The target is a hemerythrin family protein from Campylobacter.

Target sequence: MFELAAKVEHIFDKPVHRDEIKALLADFFNYMKYHFDDEEKYMQFIRYPDFERHRQIHKEIIQSMIKIIQNIKTTNDLKEKLYIMVKNGF

Starting minibinder: MSPAERLERDARQTPGLITAFMNIVAALEFFDTSPGVSEEERRRVVDAYLRAALRIVRPVEAQ

The two are predicted to dock like this:
């Protein structure tokens, strides 16, 4: 269950703890995996011509997110990579 | 919904979701780089980042 907006709103009701923000980050990561998996299943179903390229881009985004979550202070290059992907729309 | 419309919707959502993720990262990064701030300042900064993320996520989940 994802309900990300509700999870963000729940944090406003409490004193702020780092562990709760980290848990929210994990929830966004899991939603992004689900979003990509759903899109890829649909692309595969319709035999989308650039499916493998999109799948590889999704893998790189997920890998970047994992490394950022694991080590925020030392991942500036990965953060820049994600910003470039956002700007270029893949 | 047509196949093209579904793919366009999904593609349009991804940049926003990454941006929301990066706002949450910025909130967590604040905890790691600002250990001496008051609870009031911490709440203010974290809330600003989380509200930026919420503005993105709320319309995505409403679809």
């Amino acid at each position: 269950m994802f309900e990300l907006a509700a999870k963000v709103e729940h944090i406003f009701d409490k004193p702020v703890h780092r562990d709760e923000i980290k848990a929210l980050l994990a929830d966004f990561f899991n939603y992004m995996k689900y979003h990509f998996d759903d899109e890829e299943k649909y692309m595969q179903f319709i035999r989308y011509p650039d499916f493998e390229r999109h799948r590889q881009i999704h893998k790189e985004i997920i890998q970047s997110m994992i490394k950022i979550i694991q080590n925020i202070k030392t991942t500036n290059d990965l953060k820049e990579k994600l910003y470039i992907m956002v700007k270029n729309g893949f | 919904m047509s196949p093209a419309e579904r793919l366009e919707r999904d593609a349009r959502q991804t940049p926003g979701l990454i941006t929301a993720f990066m706002n949450i990262v910025a909130a967590l990064e604040f905890f790691d780089t600002s250990p001496g701030v008051s609870e009031e300042e911490r709440r203010r900064v974290v809330d600003a980042y989380l509200r930026a993320a919420l503005r993105i996520v709320r319309p995505v989940e409403a679809q």

All structures and binding effects here are model predictions, and experiments could tell a different story.

The first variant, Asp10Tyr, gives a predicted gain and becomes the current lead. On the binder's first helix, Asp10 touches target His35 but sits near the like charges of Asp38 and Glu39. Tyrosine instead hydrogen-bonds to target Asp38 and rests against Glu39 and Tyr42, so it probably both relieves repulsion and covers more surface.

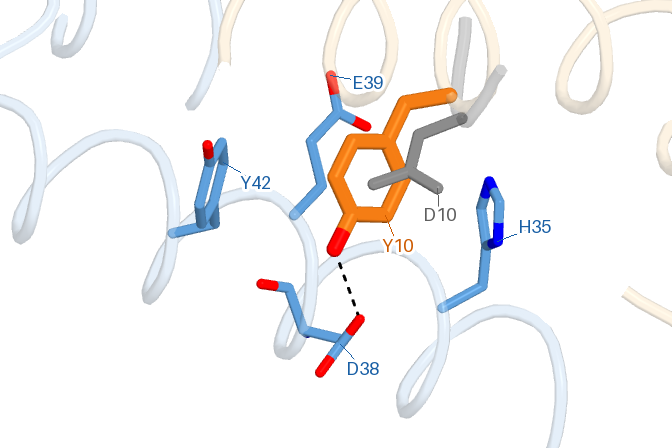
Asp10Tyr, with the old side chain gray, the new one orange, and target His35, Asp38, Glu39 and Tyr42 blue. The close-ups each come from a single predicted structure, whose polar contacts are dashed; only those that persist from model to model count as bonds in the text.

With Ile24Val/Val46Ile, the modelled interaction gets stronger, and both mutations join the current lead. Binder position 24, on the first helix, still meets target Leu24, Leu25 and Phe28, while position 46, on the second, still meets target Val16 and Ile21. These unchanged partners do not explain the gain, and neither mutation can be credited alone.

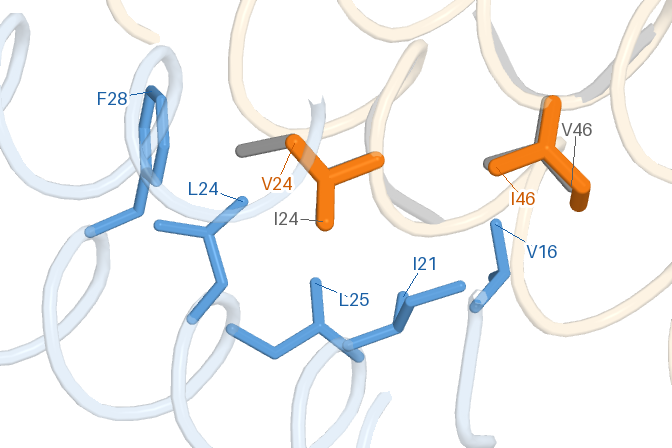
Ile24Val/Val46Ile among target Val16, Ile21, Leu24, Leu25 and Phe28.

Tyr10Ala/Arg51Phe brings a large predicted loss and is dropped. Alanine gives up the tyrosine's hydrogen bonds to target Asp38 and its contact with Tyr42, and binder Arg6 loses its salt bridge to Asp38. On the second helix, Phe51 only grazes target Phe12, which the arginine lay against. Either change could contribute.

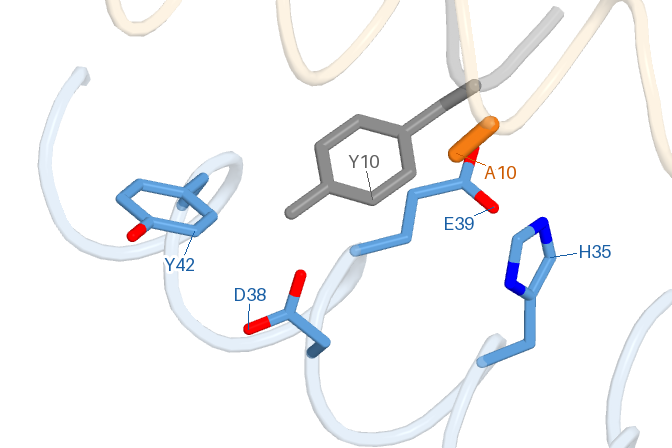
Tyr10Ala beside target His35, Asp38, Glu39 and Tyr42.

Phe31Tyr leaves predicted binding about the same and is not kept. Late in the first helix, the new ring stays against target Val16 and Arg18 but leaves His17 and Ile21. The added hydroxyl offers no evident advantage.

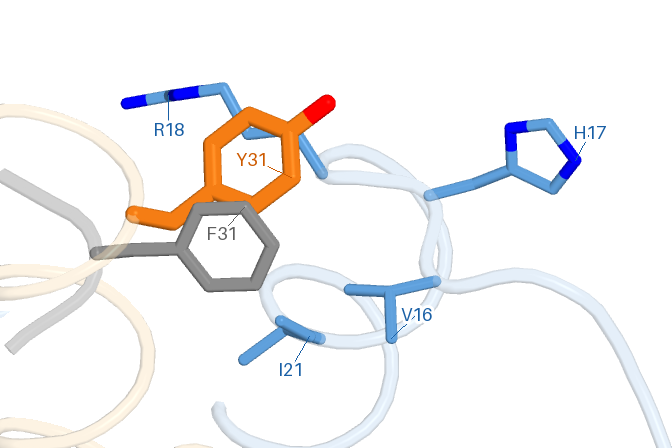
Phe31Tyr with target Val16, His17, Arg18 and Ile21.

The Leu54Pro variant is far less likely to bind, by the model, so the current lead stands. Leu54 lies against target Ala5, Val8 and Glu9, whereas proline makes no lasting contact. Nearby, binder Val57 also loses target Leu4 and Ala5. Proline lacks the backbone NH that a helix uses for hydrogen bonding, so it may distort the second helix as well as remove packing.

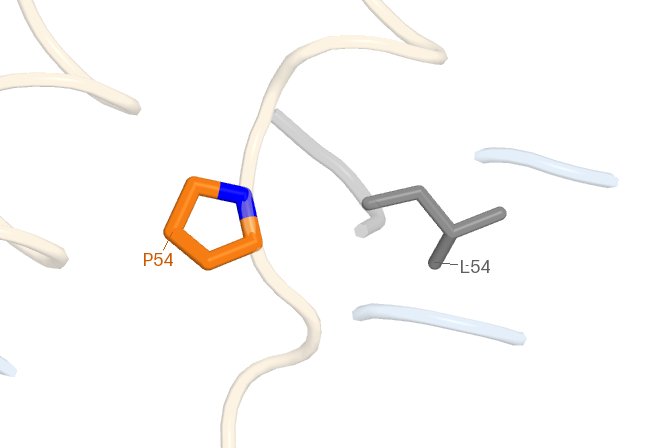
Leu54Pro, with the old binder laid onto the new pose.

Leu7Phe/Leu54Ser is expected to hurt greatly and is discarded. In the current lead, first-helix Leu7 nestles among target Tyr42, Met43, Ile46 and Tyr48. A bulky ring may fit poorly there, and a small polar serine is unlikely to replace Leu54's packing. The model cannot place this variant reliably, so both ideas are conjecture.

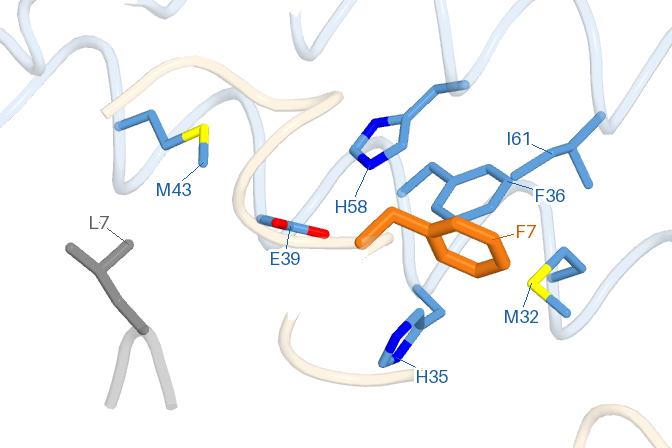
Leu7Phe laid onto the earlier design's pose, near target Met32, His35, Phe36, Glu39 and Met43.

Asp32Glu makes little difference to the modelled interaction and is left out. Either acid, near the end of the first helix, forms a salt bridge with target Arg18, suggesting that the extra length is tolerated but unnecessary.

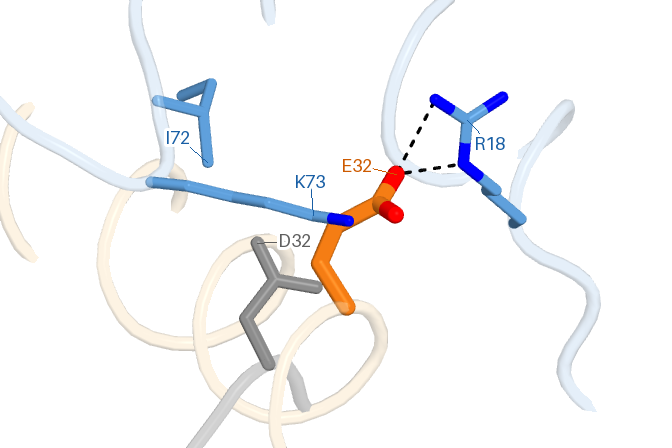
Asp32Glu near target Arg18, Ile72 and Lys73.

For Asp47Gly/Ala53Asn, the predicted loss is large, and neither mutation is retained. Asp47 rests on target Phe12, which glycine scarcely reaches. Ala53 brushes target Phe28, while asparagine finds no stable partner. Both replacements favor helices less than the originals, so a less stable second helix is one possible cause.

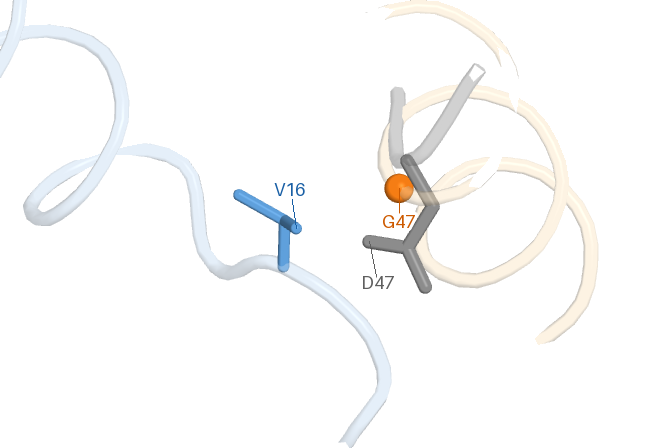
Asp47Gly near target Val16, with the old binder laid onto the new pose.

Met22Val is predicted to be roughly neutral, leaving the current lead unchanged. Methionine, on the first helix, only skims target Ile68. Valine touches target Lys79 instead, but that new contact apparently adds little.

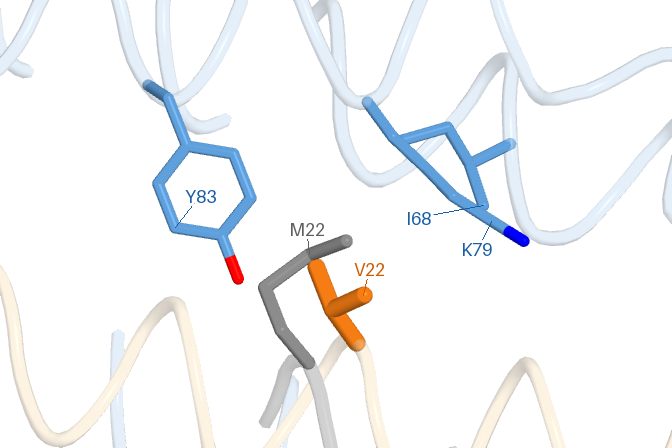
Met22Val with target Ile68, Lys79 and Tyr83.

Ile18Val/Leu28Glu makes the modelled interaction much weaker and is set aside. On the first helix, Ile18 contacts target Ile61, and Leu28 sits among target Arg18, Ile21, Lys22 and Ile72. Shortening one side chain and putting a charge beside isoleucines could each be costly, though the variant's placement is too uncertain to reveal new contacts.

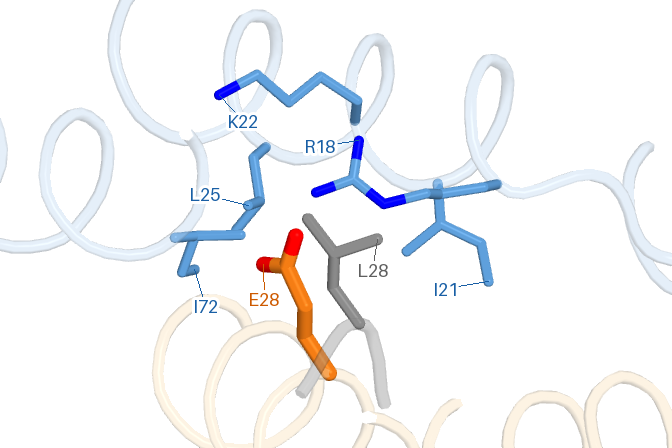
Leu28Glu laid onto the earlier design's pose, among target Arg18, Ile21, Lys22 and Ile72.

Leu50Trp is expected to hurt, so leucine stays. From the second helix, tryptophan keeps the contacts with target Ile11 and Phe12 and adds Ile21 and Leu24. However, binder Ile46 loses target Ile21, binder Val25 loses target Leu25, and binder Arg43 loses its hydrogen bond to the target's Ile11 backbone. The large ring seems to gain contact at its neighbors' expense.

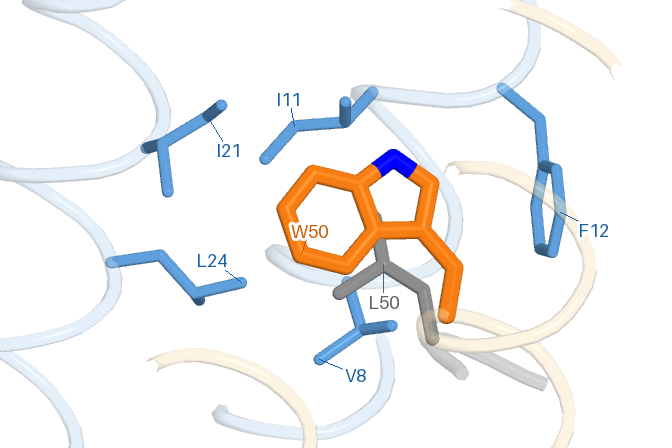
Leu50Trp against target Val8, Ile11, Phe12, Ile21 and Leu24.

The Leu17Met/Leu28Val variant is about as likely to bind as the current lead, by the model, and is not adopted. On the first helix, Met17 keeps target Tyr31 and Met32 while trading His35 for Phe28. Val28 retains all of leucine's partners, which suggests that a smaller nonpolar residue can serve there, at least in this pairing.

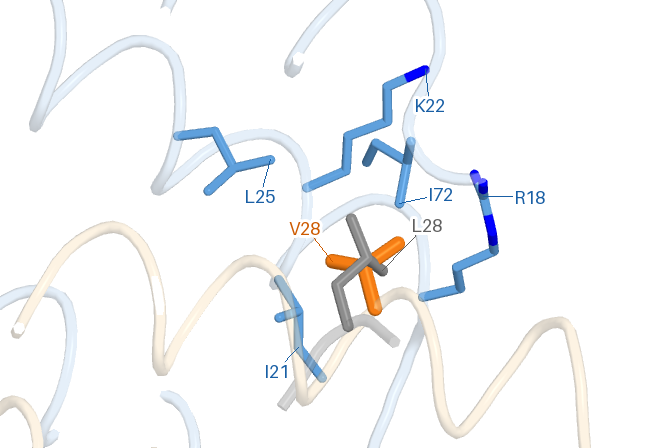
Leu28Val among target Arg18, Ile21, Lys22, Leu25 and Ile72.

Ala20Gln produces a large predicted loss and is rejected. Both residues touch target Phe28 from the first helix, but with glutamine, binder Val24 loses target Leu24, and binder Arg6 and Arg43 lose polar links to the target. Although other contacts appear, a longer side chain against Phe28 probably disturbs how the binder settles.

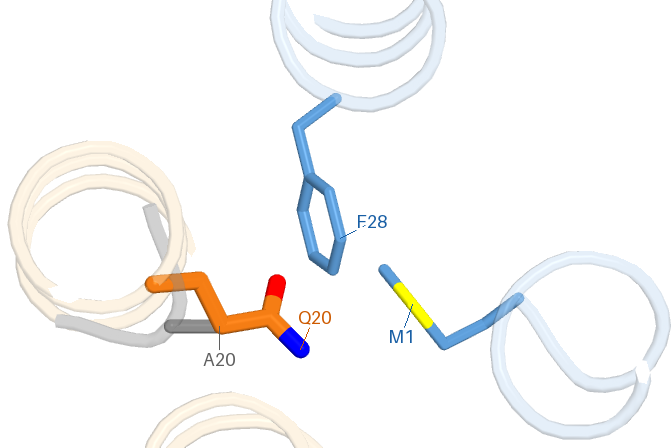
Ala20Gln beside target Met1 and Phe28.

With Leu28Glu/Leu54Lys, the modelled interaction gets far weaker, and the current lead holds. Glu28 forms a salt bridge with target Arg18 but gives up Ile21 and Lys22, and nearby binder Phe31 loses target Val16 and His17. Lys54 exchanges target Ala5 for Phe12. The salt bridge apparently cannot offset replacing these leucines with charges, though the blame cannot be divided between them.

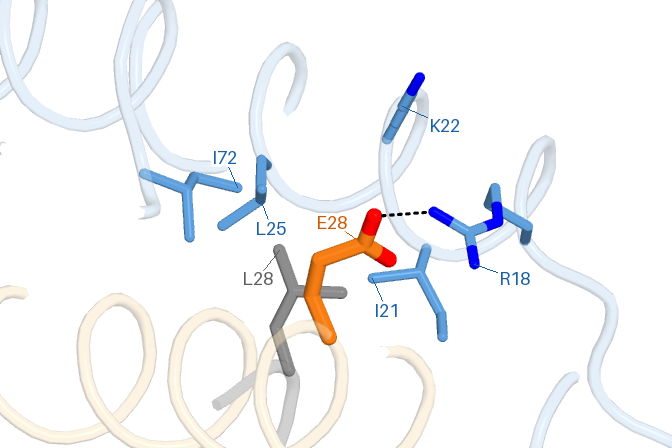
Leu28Glu with target Arg18, Ile21, Lys22, Leu25 and Ile72.

Ala20Leu/Ile46Leu is expected to hurt substantially and goes no further. Leu20 still meets target Phe28, but binder Val57 loses that ring, consistent with crowding at position 20. Leu46 keeps target Val16 and loses Ile21, so its altered branching may also matter.

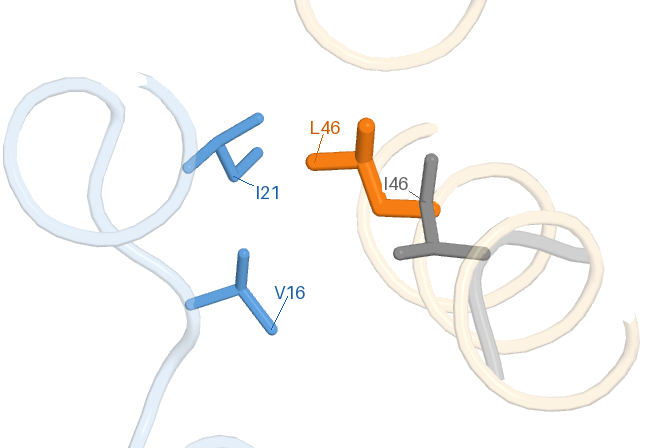
Ile46Leu beside target Val16 and Ile21.

By the model, Ala20Leu/Glu61Pro is much less likely to bind, and it is not carried forward. Leu20 again touches target Phe28, and this time binder Val24 loses the ring. Near the end of the second helix, Glu61 hydrogen-bonds to the backbone of target Leu4 and Ala5, whereas proline has no persistent contact. Crowding and the lost anchor are both plausible causes.

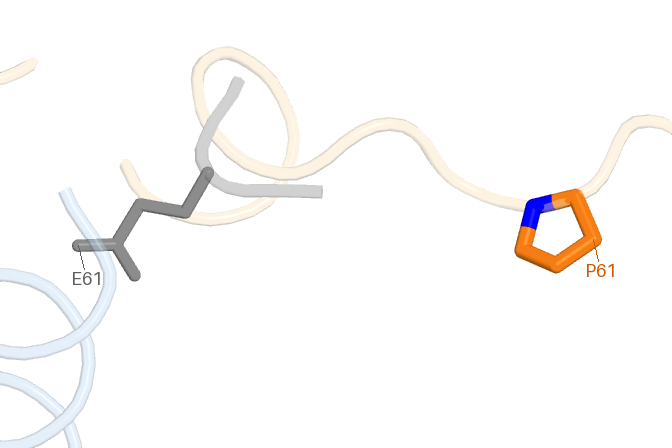
Glu61Pro, with the old binder laid onto the new pose.

Pro15Arg/Met22Leu yields a predicted gain and becomes the current lead. Neither original residue engages the target much. Arg15 now lies along target Val86, Gly89 and Phe90, and Leu22 fits against target Lys79, Leu82 and Tyr83, although binder Arg6 loses its salt bridge. Removing proline may also steady the first helix, but the two mutations' contributions cannot be separated.

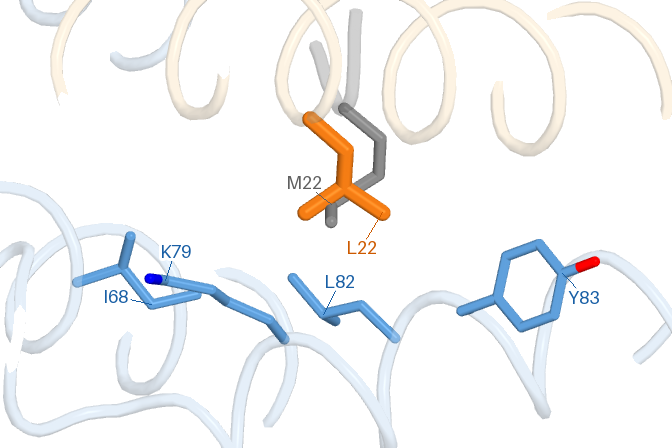
Met22Leu with target Ile68, Lys79, Leu82 and Tyr83.

The best design overall carries Asp10Tyr/Pro15Arg/Met22Leu/Ile24Val/Val46Ile. It shows a large predicted gain over the start, and its interface is modelled with confidence.

Final sequence: MSPAERLERYARQTRGLITAFLNVVAALEFFDTSPGVSEEERRRVIDAYLRAALRIVRPVEAQ

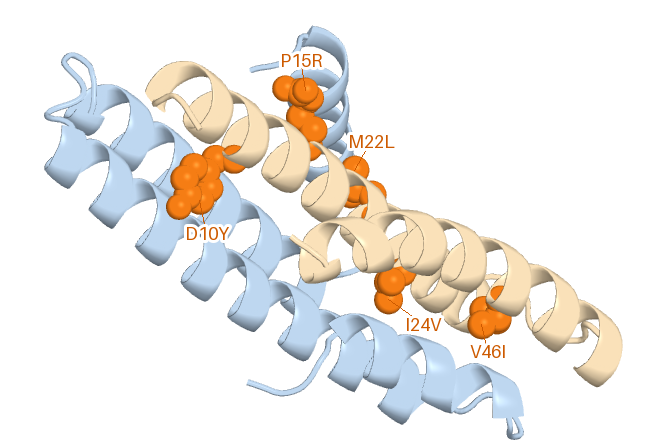
The final complex, with the target pale blue, the binder pale orange and side chains that differ from the start as orange spheres.

Against this target, the predictions favor a closely fitted nonpolar face spanning both binder helices. On the first, binder Leu7, Leu17, Ile18, Phe21, Val24, Val25 and Leu28 supply the packing, with a small alanine at position 20 opposite target Phe28. On the second, Ile46, Leu50, Leu54 and Val57 continue that face. The favored additions include tyrosine at binder position 10, beside the target's acidic Asp38 and Glu39, and binder Arg15 together with Leu22 along the target's C-terminal stretch. Binder Glu29, Asp32 and Arg58 pair with target Lys79, Arg18 and Glu9, respectively, and binder Glu61 holds the target backbone. Some of these roles, including Phe21's, rest on modelled contacts alone.

The predictions argue against an acid at binder position 10, extra bulk at 20, tryptophan at 50 and proline at 54. With less certainty, because the mutations come in pairs, they also disfavor glutamate at 28, polar residues at 54, and helix-weakening residues elsewhere in the second helix.